Interviewer: The target is a DHHA1 domain-containing protein from Gammaproteobacteria: MKRRLVIGGHDVPVASLPYTLTSDAGHLMAQGETFAACYWDTPDGRVFSLRSADEGLDVSEIAKQYGGGGHRNASGFRVPFGHELTK

The starting nanobody, numbered sequentially along its chain, is: QVQLVESGGGVVQAGGSLRLSCAASGSIYGIVSSAWYRQAPGNVRRLVAAINSEGRPINYEDSVRGRFTISRDNAENTVSLQMNSLKPEDTAIYYCNVLVTGRPSKALVDSWGQGTQVTVSS

This is the structural model for those sequences.
Amino acid sequence: MKRRLVIGGHDVPVASLPYTLTSDAGHLMAQGETFAACYWDTPDGRVFSLRSADEGLDVSEIAKQYGGGGHRNASGFRVPFGHELTK
Amino acid sequence: QVQLVESGGGVVQAGGSLRLSCAASGSIYGIVSSAWYRQAPGNVRRLVAAINSEGRPINYEDSVRGRFTISRDNAENTVSLQMNSLKPEDTAIYYCNVLVTGRPSKALVDSWGQGTQVTVSS
């Protein structure tokens, strides 16, 4: 099932996946998009993995808006449960 | 694989200070975000302080504002929590949490320390 969320003001594809799969899946999902996100849940909140193609956005700038960071094409952040991105 | 080494806990009198440290190692590019959590007896684990990849604090629990300072050292992959003016209510197990990018794929890894006890006596 395909899902989309607005993250950092961008409507992007999102998937819930085990963290071991998020890098490869995220890169595939990001083709033709500004970026893509995968997430997994922990007892302490939701972790988002962001991926972009070189043609896409710098996802470190997106992740910083949520207190995270990383690399241009591979970044992430955590939000607590109750946050709008956990709905 | 990511390893976290926490240190700096212990027993201290009210009004005293402690500095917690958490060093991340392993096959990583670096820490992208980190936080300290604490769990008091009979309570759920709660966020104390968080810091972003640029070293800017982004959140403090209201009860610790002005007393605790979170900081990071990117060269050492270390996150620290300076705890001043300690109160008995600060007694808890403190956990380091880091979100890192692992080598070589830049996969995100969410890693937690085993916890360090802080006990503040009155």

Designer: Every structure and outcome here is a model's prediction of the interface, not a laboratory measurement.

Interviewer: The first step changes the binder's CDR3 loop: Asn97 to Phe, Ser105 to His and Leu108 to Thr. Leu108 packs against the target's Ser49, Ser75 and Gly76, while Asn97 grazes its Arg78 and Ser105 its Ser23 and Arg51. What happens?

Designer: The calculation strongly disfavors the set, and no reliable pose emerges. Threonine may cover less surface than leucine, or the new rings may crowd the interface, but the effects can't be separated. The starting design remains the baseline.

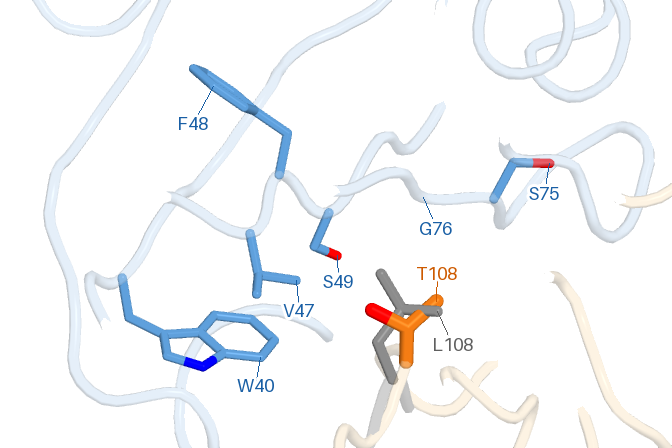
Leu108 to Thr near the target's Trp40, Ser49, Ser75 and Gly76, with the old side chain gray, the new one orange and target residues blue. The close-ups each come from a single predicted structure, whose polar contacts are dashed; only those that persist from model to model count as bonds in the text.

Interviewer: What about Ser105 to Asp alone, where the serine brushes the target's Ser23 and Arg51?

Designer: Predicted affinity falls sharply, and the model can't place the binder with confidence. An acid near an arginine looks attractive, so the contacts don't explain this.

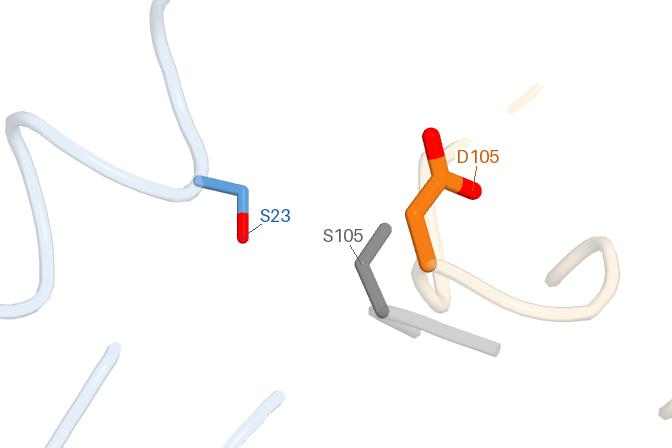
Ser105 to Asp beside the target's Ser23.

Interviewer: Next come Glu54 to Gln in CDR2, with Leu99 to Phe and Thr101 to Ala in CDR3. On the target, Glu54 forms a salt bridge with Lys64, Leu99 packs against Val47 and Phe77, and Thr101 hydrogen-bonds to His71.

Designer: That variant scores far below the baseline, with no dependable pose. It removes a charge and a hydroxyl while enlarging a hydrophobic side chain, and any of these could be responsible.

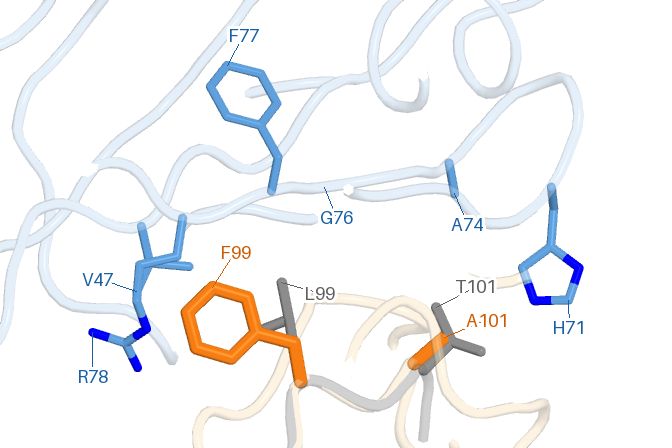
Leu99 to Phe and Thr101 to Ala near the target's Val47, His71 and Phe77.

Interviewer: Asn52 in CDR2 rests against the target's Gly67. How does Asn52 to Gln fare?

Designer: It underperforms badly in silico, and its placement is uncertain. Glycine-rich loops let a partner come right up to their backbone, so there may be no room for the extra methylene.

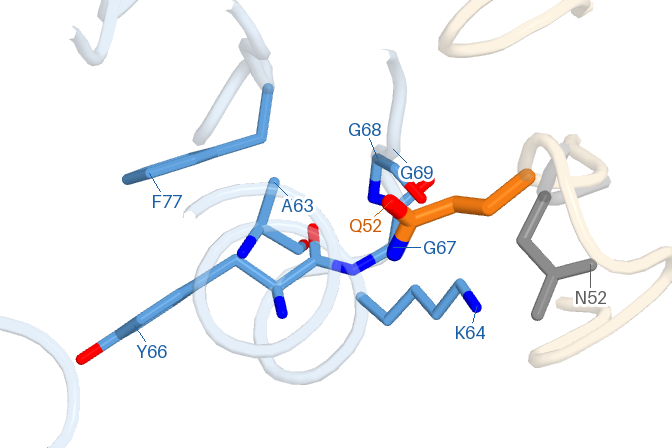
Asn52 to Gln by the target's Lys64, Gly67, Gly68 and Gly69.

Interviewer: Now Ser33 to Ile in CDR1, plus Gly102 to Leu and Lys106 to Phe in CDR3. Ser33 skims the target's Gly67 and Gly68, and Gly102 has no stable contact. Lys106 packs against the target's His71 and Ala74, and its backbone hydrogen-bonds to Arg51.

Designer: Together they are expected to hurt a great deal, and no convincing complex forms in the model. Added hydrophobic bulk might clash or reshape CDR3, though I can't single out a substitution.

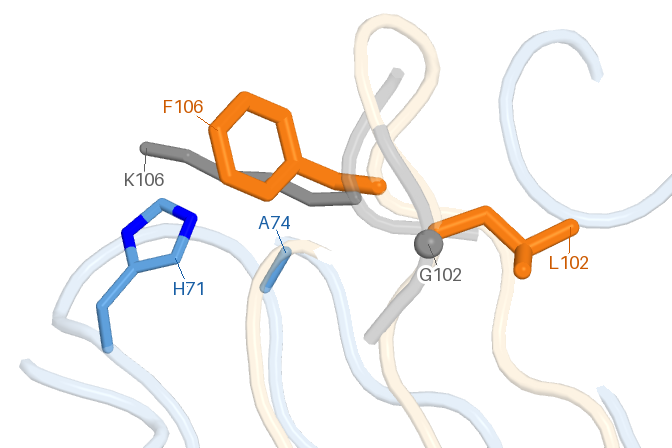
Lys106 to Phe and Gly102 to Leu, with the target's His71 and Ala74.

Interviewer: Asp110 in CDR3 makes a salt bridge with the target's Arg78. What does Asp110 to Asn do?

Designer: Predicted affinity drops steeply, leaving no trustworthy pose. Asparagine has nearly the same shape without the charge, which suggests that the charge pairing matters.

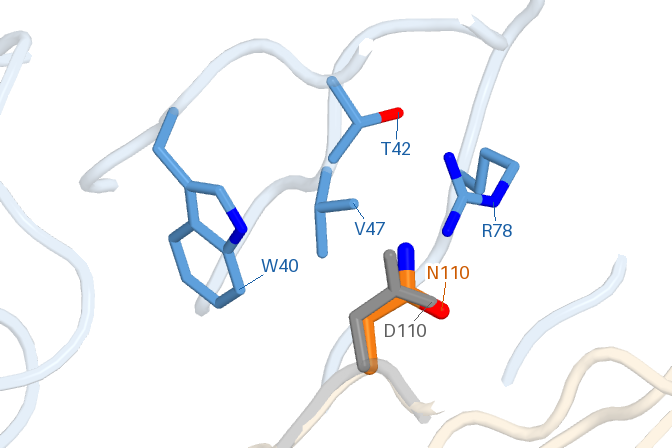
Asp110 to Asn near the target's Arg78, Trp40 and Thr42.

Interviewer: And Val109 to Ile? That CDR3 valine has no lasting contact with the target.

Designer: It is favored by the calculation and becomes the baseline. Ile109 makes no lasting contact either, but its neighbor Leu108 now packs against the target's Trp40. The slightly larger side chain may help by positioning the loop.

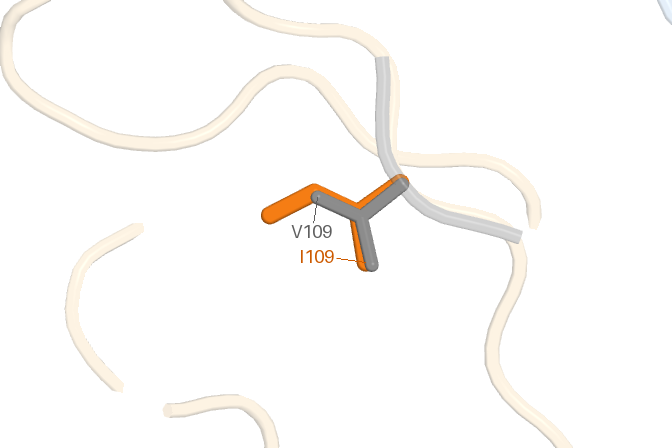
Val109 to Ile, with no target residue near enough to draw.

Interviewer: Val32 in CDR1 packs against the target's Gly69. What comes of Val32 to Ala?

Designer: The variant scores well below the Ile109 baseline, and the model settles on no clear pose. Glycine has no side chain to offer, so the binder probably has to fill that space, and alanine may be too small.

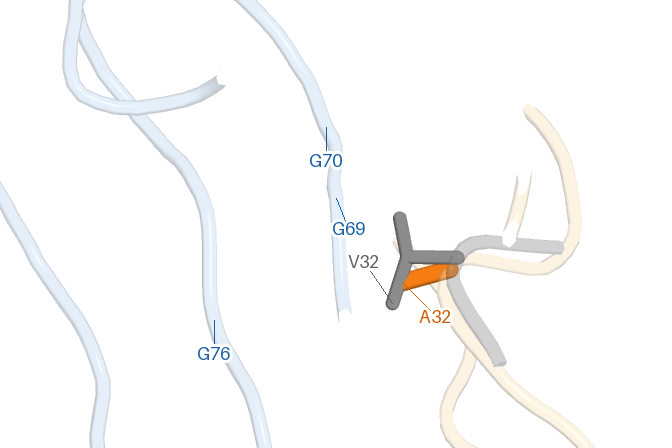
Val32 to Ala by the target's Gly69, Gly70 and Gly76.

Interviewer: Ser105 to Asp returns, this time with Ile109 present. The serine still only grazes the target's Ser23 and Arg51.

Designer: It underperforms in silico, though the model now finds a pose. Asp105 touches the same residues just as lightly, and the binder's Val32 gains contact with the target's Gly68. Perhaps the charge gives up contact with water without finding a good partner.

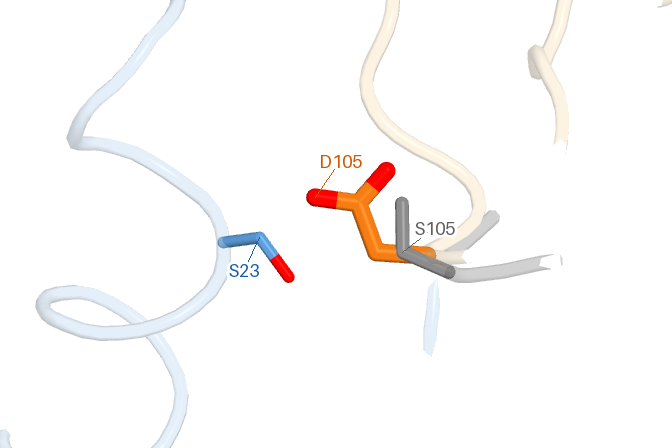
Ser105 to Asp next to the target's Ser23.

Interviewer: What about Lys106 to Glu, given the lysine's packing against the target's His71 and Ala74 and its backbone bond to Arg51?

Designer: Predicted affinity falls. The backbone bond survives, but that packing goes, and the binder's Tyr29 also loses the target's His71. The binder's Val32, Asn97 and Pro104 gain contacts with the target's Gly68, Arg78 and Ser23, respectively. These apparently don't make up for the losses around His71.

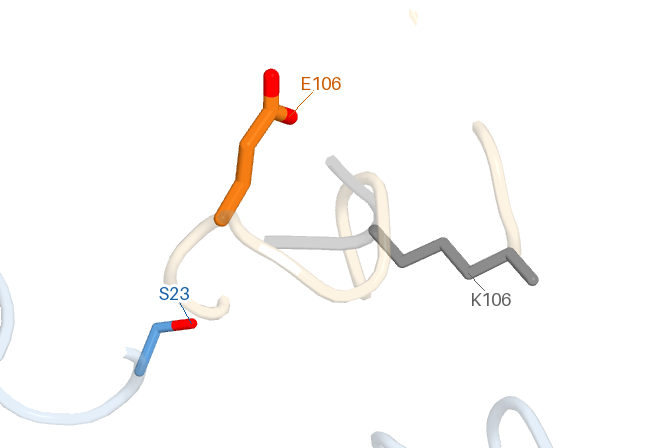
Lys106 to Glu, shown with the target's Ser23.

Interviewer: Back at the asparagine lying against the target's Gly67, how does Asn52 to Asp compare?

Designer: It scores about level with the baseline and isn't kept. Asp52 packs against the same glycine. Set beside the glutamine result, this suggests that length matters more than charge here.

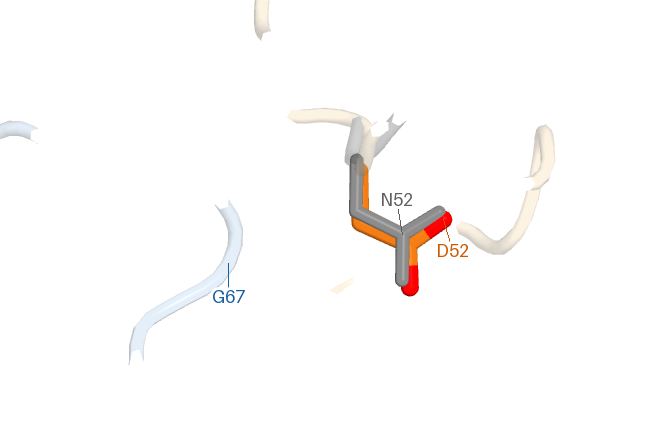
Asn52 to Asp beside the target's Gly67.

Interviewer: Then Asn97 to Gly, at a residue in only faint contact with the target's Arg78?

Designer: That is heavily disfavored by the calculation, with no reliable pose. Losing so faint a contact hardly explains it. Asn97 sits at the base of CDR3, where a flexible glycine could loosen the loop.

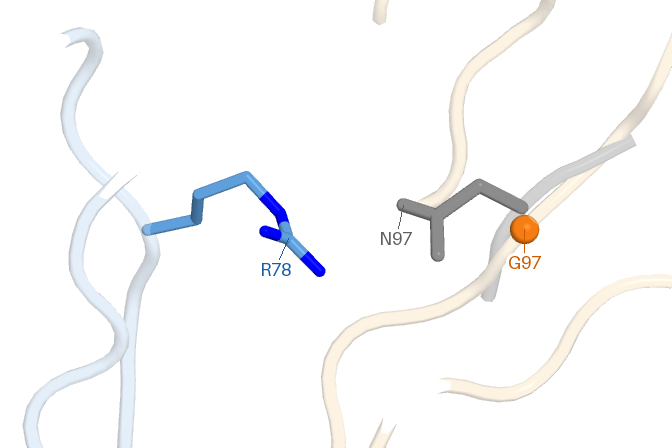
Asn97 to Gly near the target's Arg78.

Interviewer: This step combines Ile51 to Leu and Asn52 to Asp in CDR2 with Ser105 to Asp. Ile51 has no steady contact, Asn52 lies against the target's Gly67, and Ser105 brushes its Ser23 and Arg51.

Designer: The combination outperforms the baseline in silico, and all three are carried forward. Asp105 now hydrogen-bonds to the target's Ser23 and, through the backbone, to Arg51. Leu51 and Asp52 lightly touch the target's Gly67, while Glu54 loses its packing against the target's Lys64.

Alone, Asp105 is predicted to hurt and Asp52 to change little, and Leu51 is never tried separately. The CDR2 changes may shift the binder enough for Asp105 to find partners, but the credit belongs to the set.

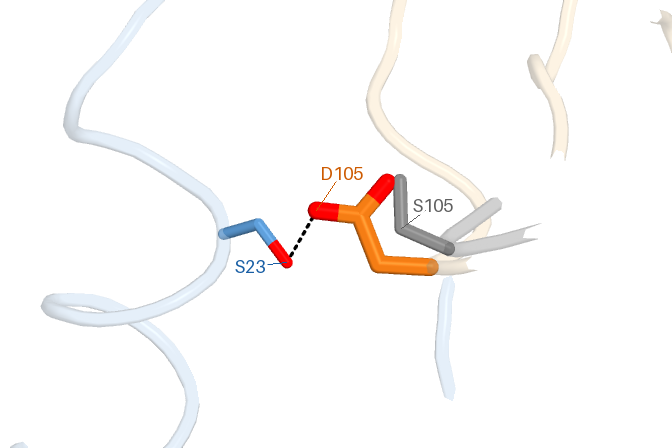
Ser105 to Asp with the target's Ser23.

Interviewer: On this baseline, what does Asp110 to Asn do at the salt bridge with the target's Arg78?

Designer: Again it is expected to hurt severely, and the pose becomes uncertain. The same result in two backgrounds strengthens the case for a negative charge here.

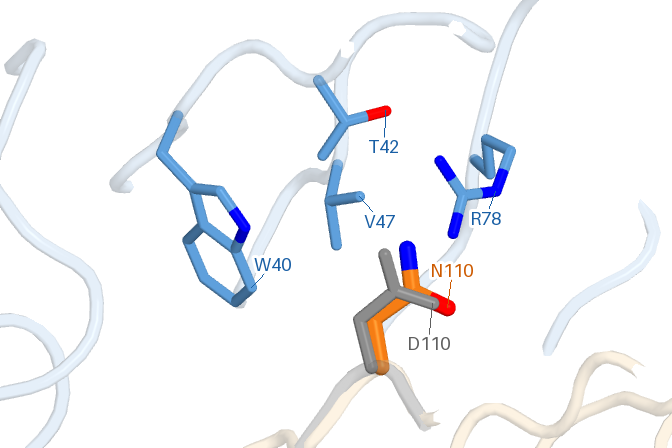
Asp110 to Asn, with the target's Arg78, Trp40 and Val47.

Interviewer: Suppose position 52 reverts, Asp52 to Asn. The aspartate only just reaches the target's Gly67.

Designer: Predicted affinity is essentially unchanged, so Asp52 stays. Asn52 makes the same light contact. The gain from the triple substitution therefore doesn't seem to need this charge.

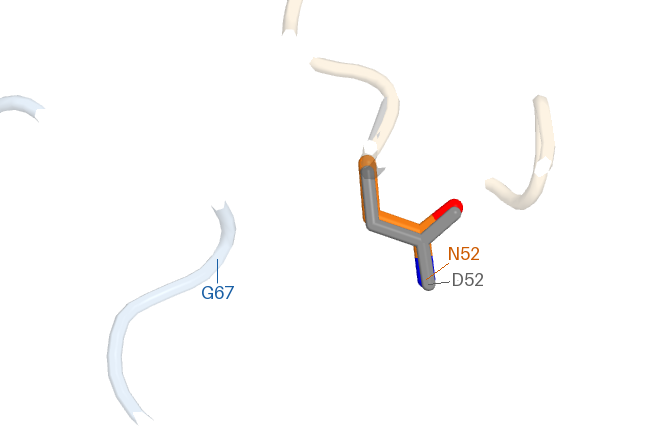
Asp52 to Asn by the target's Gly67.

Interviewer: How about Lys106 to Leu, where the lysine lies against the target's His71 and Ala74 and bonds to Arg51 through the backbone?

Designer: It scores far below the baseline and yields no credible pose. Hydrophobicity alone doesn't appear to be enough. Leucine is shorter and branched, and it lacks lysine's charged tip.

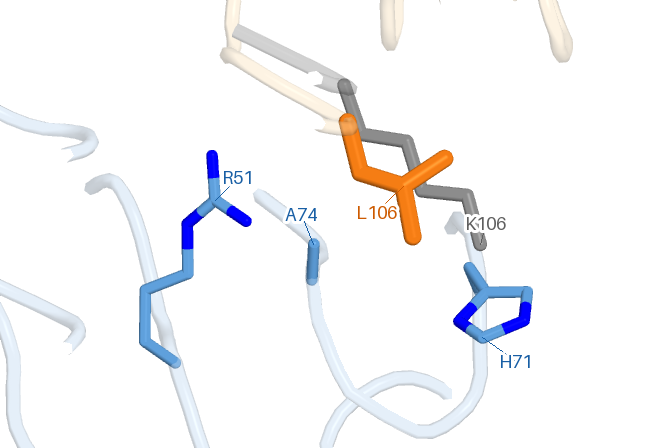
Lys106 to Leu among the target's Arg51, His71 and Ala74.

Interviewer: Ile58 in CDR2 packs against the target's Gly67. What follows from Ile58 to Thr?

Designer: Predicted affinity rises, and Thr58 joins the baseline. It touches that glycine only lightly, while the binder's Glu54 regains its packing against the target's Lys64. A smaller, more polar side chain may suit the exposed backbone there and let CDR2 settle.

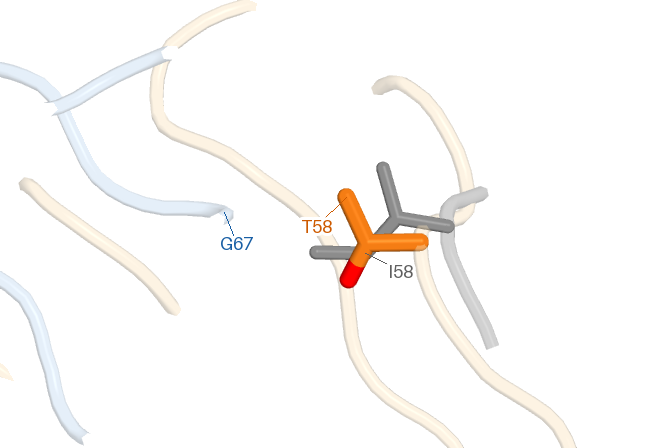
Ile58 to Thr beside the target's Gly67.

Interviewer: And Lys106 to Ser, again replacing the side chain that packs against the target's His71 and Ala74?

Designer: It underperforms the Thr58 baseline by a wide margin in silico. The backbone bond to the target's Arg51 remains, and the binder's Pro104 adds another. As with glutamate, though, the side-chain packing disappears and the binder's Tyr29 loses the target's His71. Lysine's long, unbranched chain seems to hold this patch together.

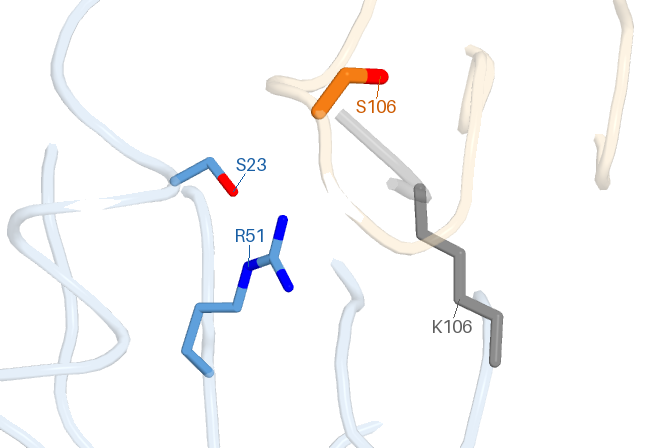
Lys106 to Ser, with the target's Ser23 and Arg51.

Interviewer: What about Ser33 to Gln? The serine makes only glancing contact with the target's Gly67 and Gly68.

Designer: The calculation rates it about the same, so Ser33 stays. Gln33 packs against both glycines and hydrogen-bonds to the backbone of the target's Gly67 and Arg78. The cost of immobilizing and burying a flexible polar side chain may cancel those gains.

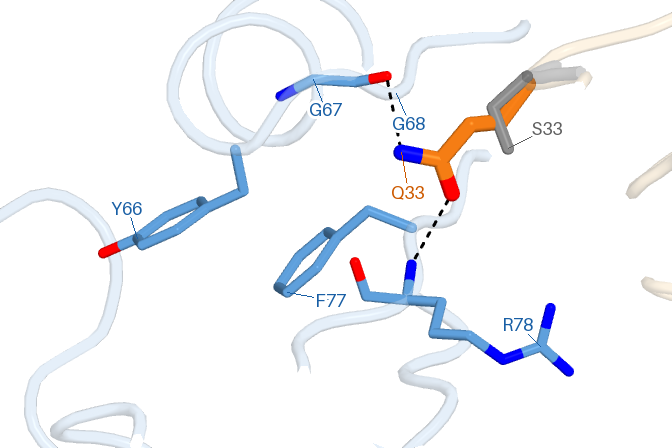
Ser33 to Gln near the target's Gly67, Gly68 and Arg78.

Interviewer: Which design comes out best overall?

Designer: The one carrying Ile51 to Leu, Asn52 to Asp, Ile58 to Thr, Ser105 to Asp and Val109 to Ile. It scores far above the start in silico, with a confidently modelled interface.

Its sequence is: QVQLVESGGGVVQAGGSLRLSCAASGSIYGIVSSAWYRQAPGNVRRLVAALDSEGRPTNYEDSVRGRFTISRDNAENTVSLQMNSLKPEDTAIYYCNVLVTGRPDKALIDSWGQGTQVTVSS

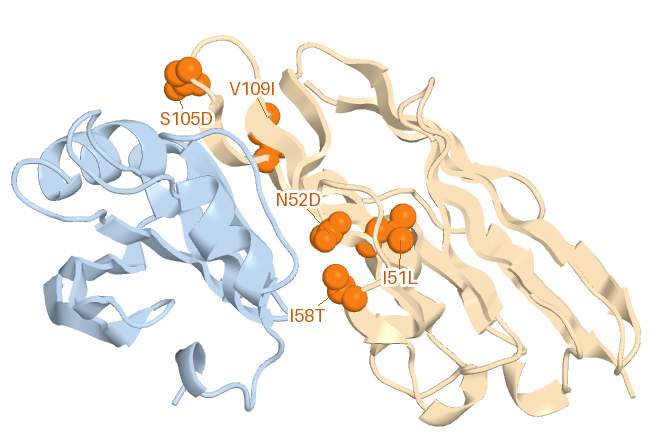
The final complex, with the target pale blue, the binder pale orange and the side chains that differ from the start as orange spheres.

Interviewer: So what does this target want from a binder?

Designer: The predictions favor an acid at binder position 110 facing the target's Arg78, and lysine at 106 lying against its His71 and Ala74. The binder's Tyr29 and Thr101 also engage that histidine. Hydrophobic side chains cover the target's strands, with Leu99 against Val47 and Phe77, and Leu108 against Trp40, Ser49 and Gly76.

Along the target's glycine loop, the predictions favor a close fit: valine at binder position 32, a short Asp or Asn at 52 and threonine at 58, with Ser53 hydrogen-bonding to the target's Gly68 backbone. The binder's Glu54 pairs with the target's Lys64, and framework residues Tyr37, Arg45 and Trp112 meet its Asp44, though none of these four is tested alone.

Away from direct contact, Ile109 is expected to help, whereas Asp105 is favored only alongside the CDR2 changes. The predictions argue against neutralizing Asp110, replacing Lys106, shrinking Val32, lengthening residue 52 or putting glycine at 97.